The binder covered a mostly helical surface of a TIR domain-containing protein from Streptomyces. At its centre lay a nonpolar patch formed by a helix and a neighbouring loop, with polar and charged side chains around the rim.

Target sequence: MVQAVSQATRSADSSDPYVFFMSYARTRLAGVRDRKDASDVALEQFHVQLCSDIMQLTDHDGLELPGFLDKRMHPGDDWEGRLKQALATCRVFVPIYNSRYFRREWCGKEWDAFARRQQLRTRPYTGNAIIPVLWVGEQHLTLPAVAAKVQYAHADLGKDYLQSGLYGLKQAGRHAKYRSSVWALAQMIVRVAQQTSLEPCDVELFSDLRNVFEGE

Starting minibinder, 92 residues: DDDDDEEEDKEEKLREKALNLLSEMYYKYEDKAYSDGSDDSESKINKIKLKIVIKLMKLYKNNDNDEKIIELLEKLPFMDEDEVEKLEKKLR

Folding the sequences together gives this model.
């Protein structure tokens, strides 16, 4: 029996927006027993570490985590509604650049959703609230045009981060550097979330999402 | 020296165990709290357990709390409603 963890986080009744939405392409898909690949486990640990760090930098009340992780394991459940609500209300979009990210249709749709929100801002703002994270070193990635336009080489996270990505640091046992990079990322996310002031939107904006990674 | 390296290795193992349990329990109780409806009594207890895990994440800021976090998370699945409510109030 495969157990999915992704459907428990309904936030439709919550008035507090997520600080960030984490977009991730899983290694294993539906129909596989819930034995997660080491990269998927590391990603969940990263999500918790990042949320813990953000809770240290803010006065977060602690009723829900400040970041939503898209854990799509089994299509067809009500979690799509939760996912759309999180995308409609989050302040920062955090795509996780692993080797699969730009090949996953759903990730391209999540990107499209957040990009639509930025285009529809009610006041001018020139910054970008998409903060990509290198899971692996950039030599392992091929960026489509929409992603190539977005800054992803965050020097503040450190030289070792730029070379290896977060998963690479963790796999190499570089625990102190890993934690330092995550702490710097948390500071960047909080700063951008405060500056962007991105307003929630109606989920109906997401009725016709496209995979923006295709057609390049 | 060797003693310092061994002590740092033990601290790192505790930190990783606390993080693993926080992650495991968060996603476990997130799934249970919302898997079958938001209004039954089992879902309500699991929502409180989820809140407890989130509050323990706030305490996950340095090594001083790792052993306490592990202890509480290992007990959490076996706590009844009264114990869960008392713990949640203590963690304000």

Two binder helices lay across this surface. The first ran from the target's His175 and Arg179, past Gln45 and Val48, to Lys71. The second covered the target's Ser52, Met55, Gln56 and the loop carrying Leu65. Each round edited the best design so far. All structures and changes in binding were predicted by computation, and none was confirmed by measurement.

## Round 1: Leu19→Arg and Lys58→His

The variant with Leu19→Arg and Lys58→His looked like a far worse predicted binder than the starting design. On the first helix, Leu19 had rested against the target's Gln45, Val48 and Gln49, whereas arginine only grazed Gln49. On the second, His58 kept contact with target Met55 but lost the hydrogen bonds to Gln56 and His60. The binder also shifted. Either edit could have been responsible, and both were dropped.

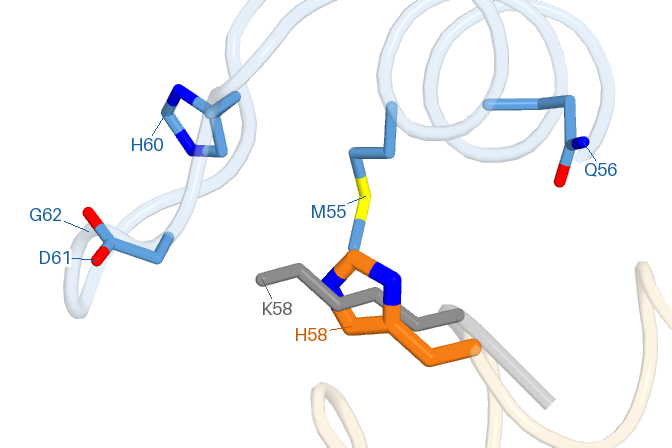
Lys58→His near target Met55, Gln56 and His60, with the old side chain gray, the new one orange and target residues blue. Each close-up shows one of several predicted models, with close polar atoms joined by dashes; the description keeps to bonds found in a majority of the models.

## Round 2: Tyr60→Gln

With Tyr60→Gln in place, predicted binding fell sharply. The backbone of Tyr60, on the second helix, had hydrogen-bonded to target Ser52, while glutamine made no lasting contact. Glutamine has the same backbone, so the effect was probably indirect: the aromatic ring may have helped seat this end of the helix. Tyrosine stayed.

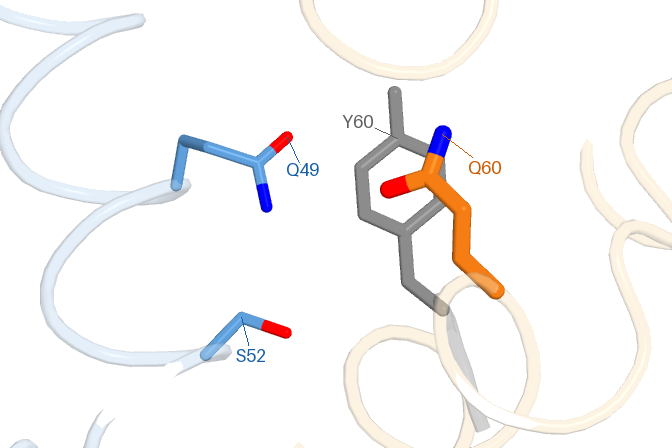
Tyr60→Gln beside target Gln49 and Ser52.

## Round 3: Leu19→Arg

Where Leu19→Arg was made alone, modelled affinity dropped steeply. Arginine hydrogen-bonded to target Gln49, but it left Gln45 and Val48 and brought its positive charge near target Arg179. The binder moved again. Lost nonpolar packing and charge repulsion were plausible causes, and this edit needed no help from Lys58→His to do its damage. Leucine was retained.

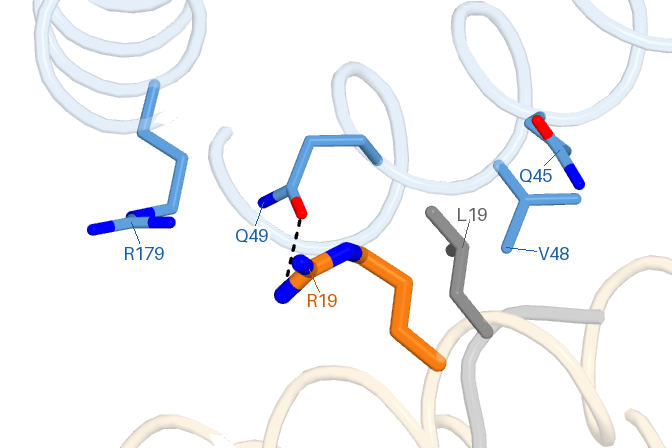
Leu19→Arg among target Gln45, Val48, Gln49 and Arg179.

## Round 4: Ser23→Asp and Tyr27→Phe

Owing to Ser23→Asp and Tyr27→Phe, the predicted complex weakened greatly, and the binder could not be placed reliably. On the first helix, Ser23 had skimmed the target's Glu44, Gln45 and Val48. Tyr27 had leaned on target Glu44, Leu69 and Lys71 and hydrogen-bonded to His47. Aspartate might have been repelled by Glu44, but the two effects could not be separated. Neither edit was kept.

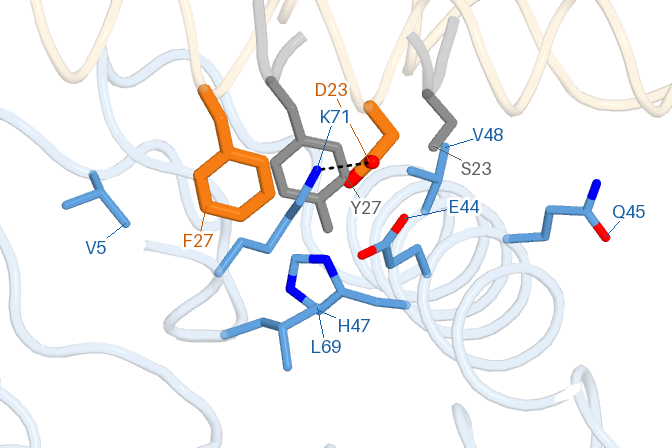
Ser23→Asp and Tyr27→Phe with target Glu44, Gln45, His47, Val48, Leu69 and Lys71.

## Round 5: Asp31→Arg

The Asp31→Arg variant looked like neither a better nor a worse predicted binder than the best design so far. Neither side chain held a steady contact with the target from this first-helix position, which probably explains why reversing the charge mattered so little. Aspartate remained.

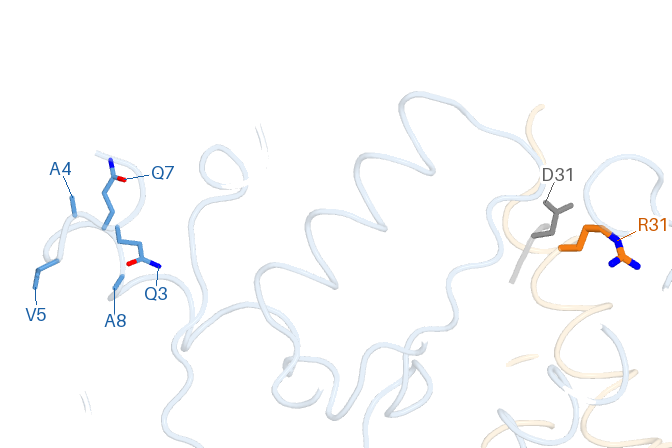
Asp31→Arg near target Gln3, Val5 and Gln7.

## Round 6: Glu16→Lys and Tyr34→Phe

With Glu16→Lys and Tyr34→Phe in the first helix, computed binding stayed about level. Position 16 exchanged a salt bridge to target Lys170 for packing against His175. Position 34 swapped a faint contact with target Glu64 for one with Arg82. The salt bridge thus seemed replaceable, though the edits were not carried forward.

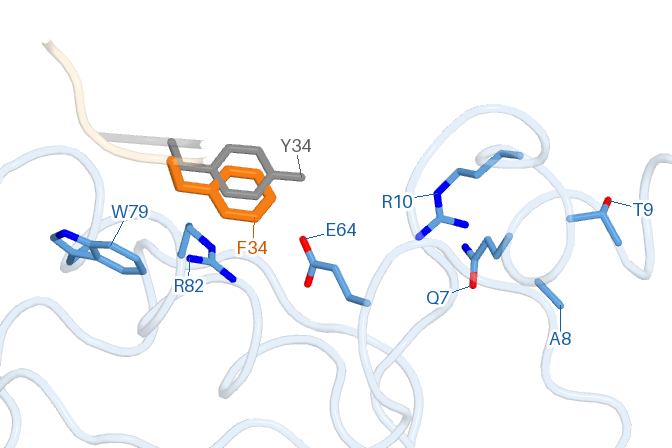
Tyr34→Phe near target Glu64, Trp79 and Arg82.

## Round 7: Asn20→Lys and Leu22→Ala

Where Asn20→Lys and Leu22→Ala were made, expected affinity fell a long way, and no dependable binding arrangement emerged. In the first helix, Asn20 had hydrogen-bonded to target Gln45, and Leu22 had just brushed Val48. Lysine may have been too long to preserve that bond, or alanine too small to support the binder's fold. Both were discarded.

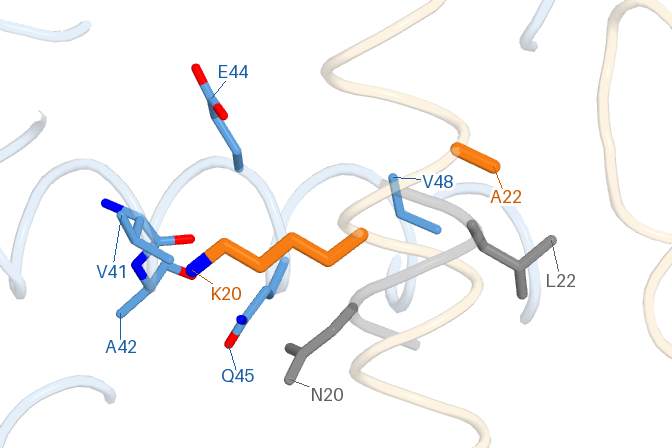
Asn20→Lys and Leu22→Ala, overlaid on the earlier design's pose, near target Glu44, Gln45 and Val48.

## Round 8: Leu19→His and Tyr34→Leu

Owing to Leu19→His and Tyr34→Leu, the modelled complex became much weaker. Histidine still touched target Gln45, Val48 and Gln49 and even added hydrogen bonding, but the binder shifted and its Glu16 lost the bridge to target Lys170. Leu34 scarcely reached target Arg82. The shift echoed both Arg19 variants, suggesting that a polar residue fitted poorly at position 19, although histidine was not tested alone. The pair was rejected.

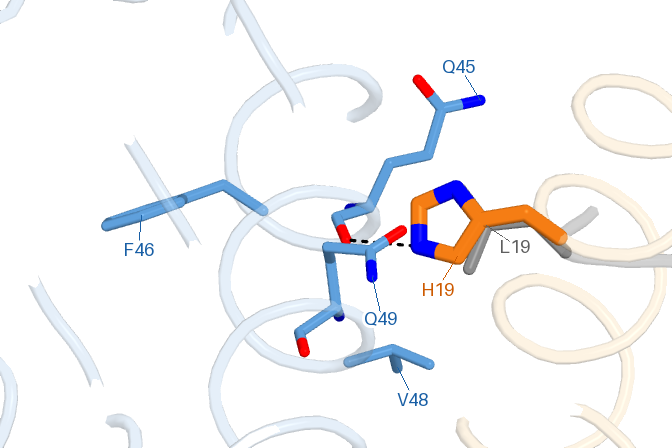
Leu19→His against target Gln45, Phe46, Val48 and Gln49.

## Round 9: Met57→Gln

The Met57→Gln variant was predicted to bind far worse than the best design so far, and its position on the target was uncertain. From the second helix, Met57 had nestled among target Val48, Met55 and Leu65, with its backbone hydrogen-bonded to Ser52. Glutamine is similar in length, but burying its amide against nonpolar groups probably cost hydrogen bonds to water without replacing them. The edit was dropped.

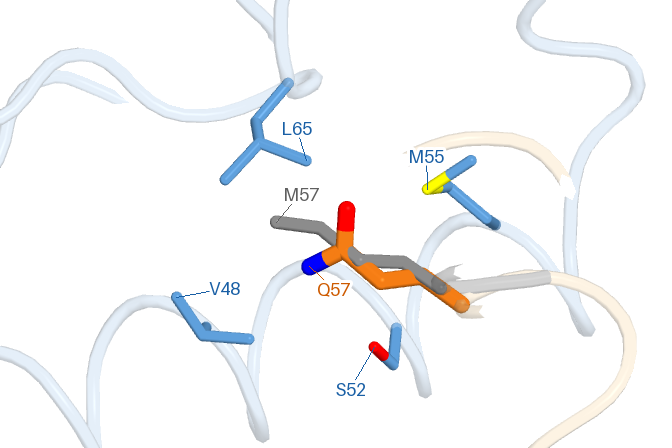
Met57→Gln among target Val48, Ser52, Met55 and Leu65.

## Round 10: Tyr26→Arg and Glu30→Asp

With Tyr26→Arg and Glu30→Asp in the first helix, predicted binding fell heavily. Tyr26 had covered target Leu65, and arginine reached both Leu65 and Val48. The shorter acid at position 30 paired with target Arg72 instead of Lys71, while binder Ile54 lost touch with target Glu64. A charge on the nonpolar patch may have been costly despite the added contact, but neither edit was isolated or kept.

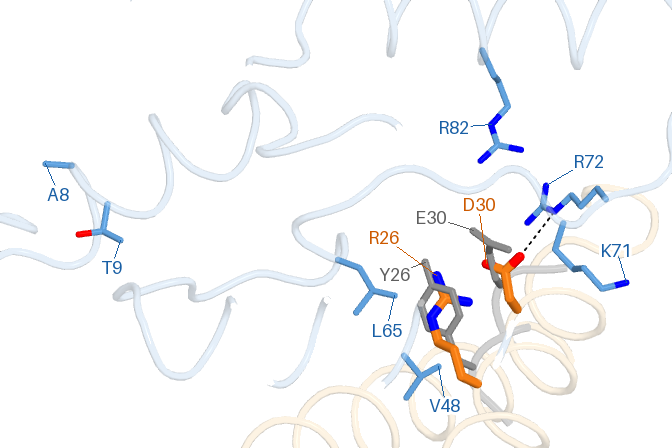
Tyr26→Arg and Glu30→Asp with target Val48, Leu65, Lys71 and Arg72.

## Round 11: Glu12→Asp and Glu16→Arg

Where Glu12→Asp and Glu16→Arg were made, computed affinity was roughly preserved. Early in the first helix, Glu12 had hydrogen-bonded to target His175 and formed a salt bridge with Arg179, whereas aspartate hardly reached Arg179. Arg16 lay against target His175, and the bridge to Lys170 was gone. The binder shifted, bringing its Glu8 onto target His175 and its Ser23 onto Val48, which perhaps compensated. The starting design stood.

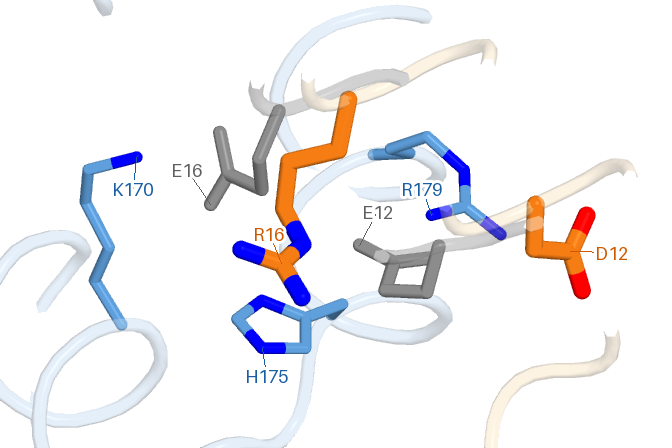
Glu12→Asp and Glu16→Arg facing target Lys170, His175 and Arg179.

## Round 12: Tyr27→Phe and Ile54→Thr

Owing to Tyr27→Phe and Ile54→Thr, the predicted complex weakened severely and had no trustworthy geometry. Phenylalanine lacks the hydroxyl that tyrosine could offer target His47. On the second helix, Ile54 had sat against the target loop at Gly62, Glu64 and Leu65, which the smaller, more polar threonine may have covered poorly. The cause remained unresolved, and the pair was set aside.

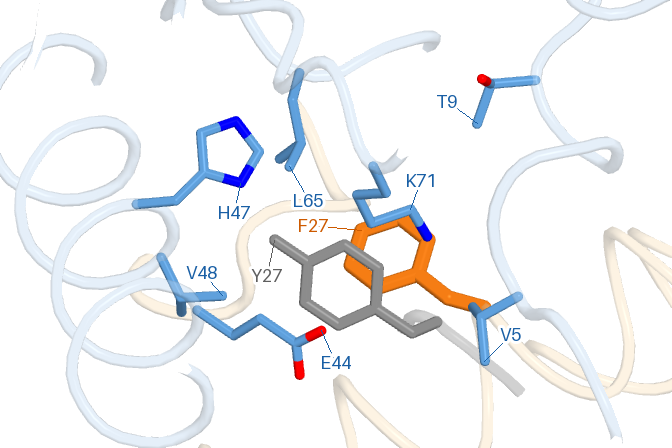
Tyr27→Phe, overlaid on the earlier design's pose, near target Glu44, His47 and Lys71.

## Round 13: Glu16→Gln

The Glu16→Gln variant looked like a better predicted binder than the starting design. The neutral amide gave up the salt bridge to target Lys170 and only lightly touched Lys170 and His175. These contacts did not explain the gain, although exposed salt bridges often contribute little because water already stabilises both charges. The Gln16 variant became the best design so far.

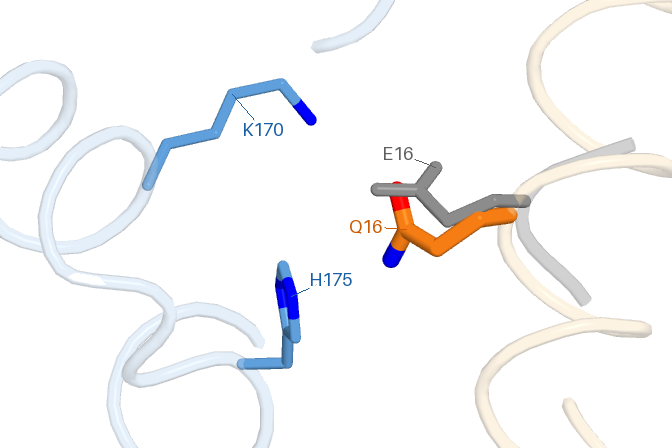
Glu16→Gln beside target Lys170 and His175.

## Round 14: Glu12→Leu and Asn62→Asp

With Glu12→Leu and Asn62→Asp added to the Gln16 design, modelled binding fell sharply. Leucine still met target His175 but could not pair with Arg179. Position 62, in a binder loop, had no persistent target contact before or after. The lost salt bridge was an incomplete explanation, since round 11 had tolerated its loss. A nonpolar residue on this polar rim, or the new charge at 62, may have mattered. Neither was kept.

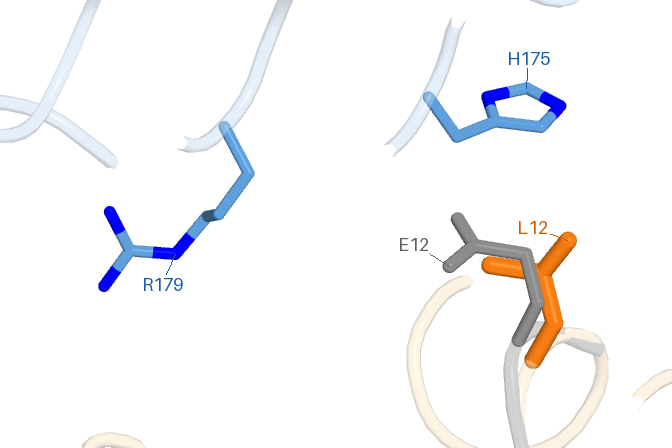
Glu12→Leu beside target His175 and Arg179.

## Round 15: Lys61→Tyr

Where Lys61→Tyr was made, predicted affinity was essentially unchanged. At the end of the second helix, tyrosine kept the contact with target Gln56 and reached Trp183, while binder Tyr60 settled against target Gln49. Extra contact at this edge apparently added little, so lysine stayed.

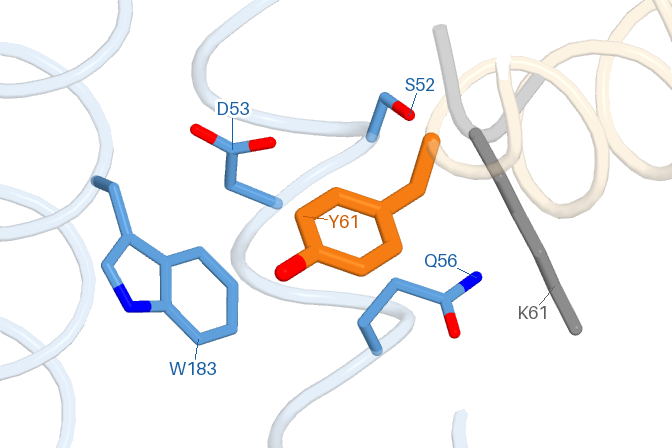
Lys61→Tyr near target Gln56 and Trp183.

## Round 16: Tyr34→Ala

After Tyr34→Ala, the modelled complex stayed about as strong as before. In the Gln16 design, Tyr34 had hydrogen-bonded to target Glu64 and rested on Arg82, while alanine merely grazed Arg82. Removing the ring at so little cost suggested that these peripheral contacts were dispensable. The edit was not adopted.

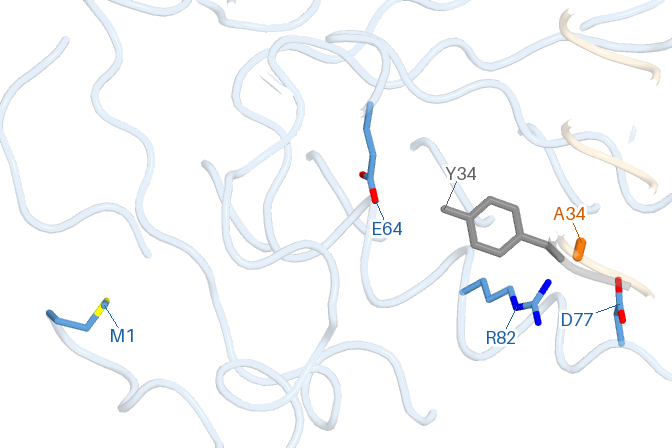
Tyr34→Ala near target Glu64 and Arg82.

## Round 17: Tyr27→Phe and Met57→Val

The variant with Tyr27→Phe and Met57→Val was predicted to bind better than the best design so far. Phe27 kept the contacts with target Glu44, Leu69 and Lys71, and lay against His47 in place of the hydrogen bond. Val57 gave up target Met55 but held Val48 and Leu65, and fitted against Ser52 with its backbone hydrogen bond intact. Binder Ser23 and Tyr60 also gained packing against target Val48 and Gln49, respectively.

A compact nonpolar residue at 57 may have let the helices sit more snugly, but neither edit could be credited alone. Phe27 had appeared in two much poorer variants, so its effect either depended on context or had been masked by its partners. Both edits were carried forward.

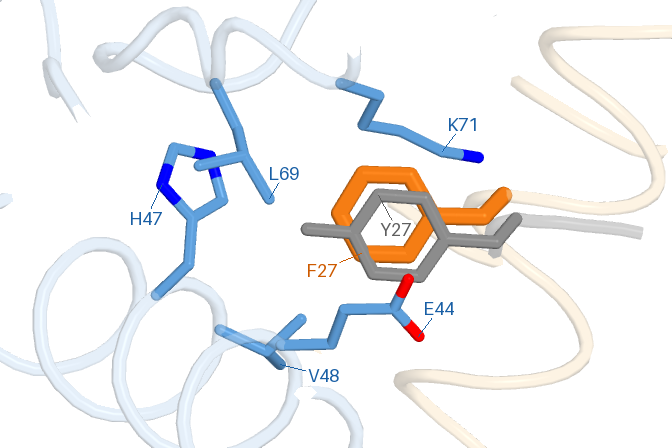
Tyr27→Phe among target Glu44, His47, Val48, Leu69 and Lys71.

## Round 18: Val53→Thr

With Val53→Thr in place, expected binding stayed about level. The two side chains are similar in shape, and neither engaged the target steadily from this second-helix position, which probably made the exchange harmless. Valine was retained.

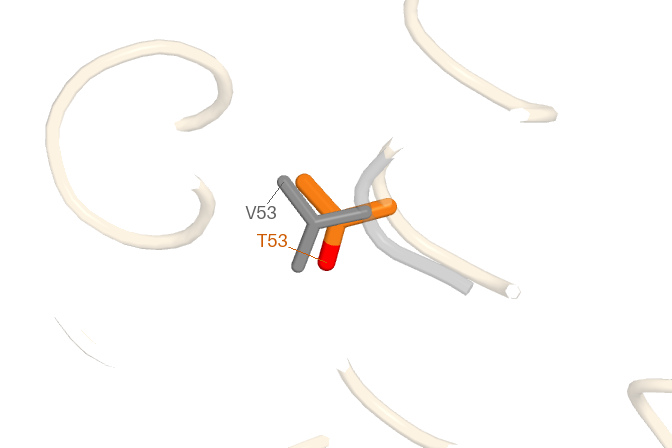
Val53→Thr, with no target residue close enough to be drawn.

## What the predictions favored

The best design overall carried Glu16→Gln, Tyr27→Phe and Met57→Val. It was predicted to bind better than the start, and its interface was modelled with confidence.

Final sequence: DDDDDEEEDKEEKLRQKALNLLSEMYFKYEDKAYSDGSDDSESKINKIKLKIVIKLVKLYKNNDNDEKIIELLEKLPFMDEDEVEKLEKKLR

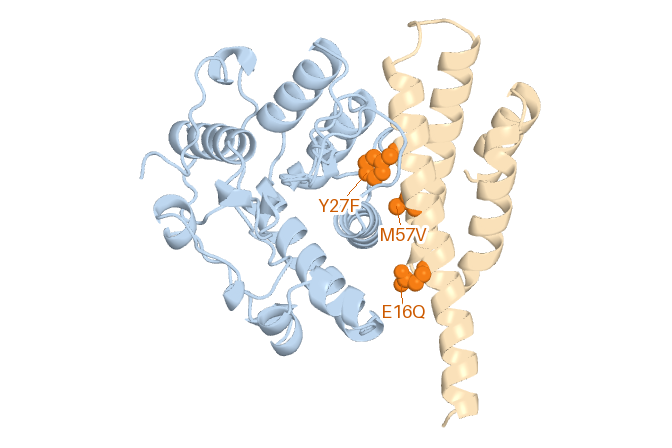
The final complex, with the target pale blue, the binder pale orange and the side chains changed from the start as orange spheres.

The predictions favored uncharged, largely nonpolar cover over the target's Val48 and Leu65, supplied by binder Leu19, Tyr26, Ile54 and Val57, with Phe27 alongside against target His47 and Leu69. They also preferred tyrosine to glutamine at binder position 60. Near target Gln45, the best design kept the hydrogen-bonding Asn20 and the small Ser23, though neither was tested alone.

At the rim, neutral glutamine was favored at binder position 16, where it hydrogen-bonded to target Lys170 in the final model. Binder Glu12, Glu30 and Asp31 ended up paired with target Arg179, Arg82 and Lys71, respectively. Binder positions 31, 34, 53 and 61 each tolerated a single edit without improving.

The clearest things to avoid were arginine at binder position 19 and glutamine at 57 or 60, each enough alone to cause a large predicted loss. Across this surface, the predictions favored a close nonpolar fit at the centre over added charges or hydrogen bonds there.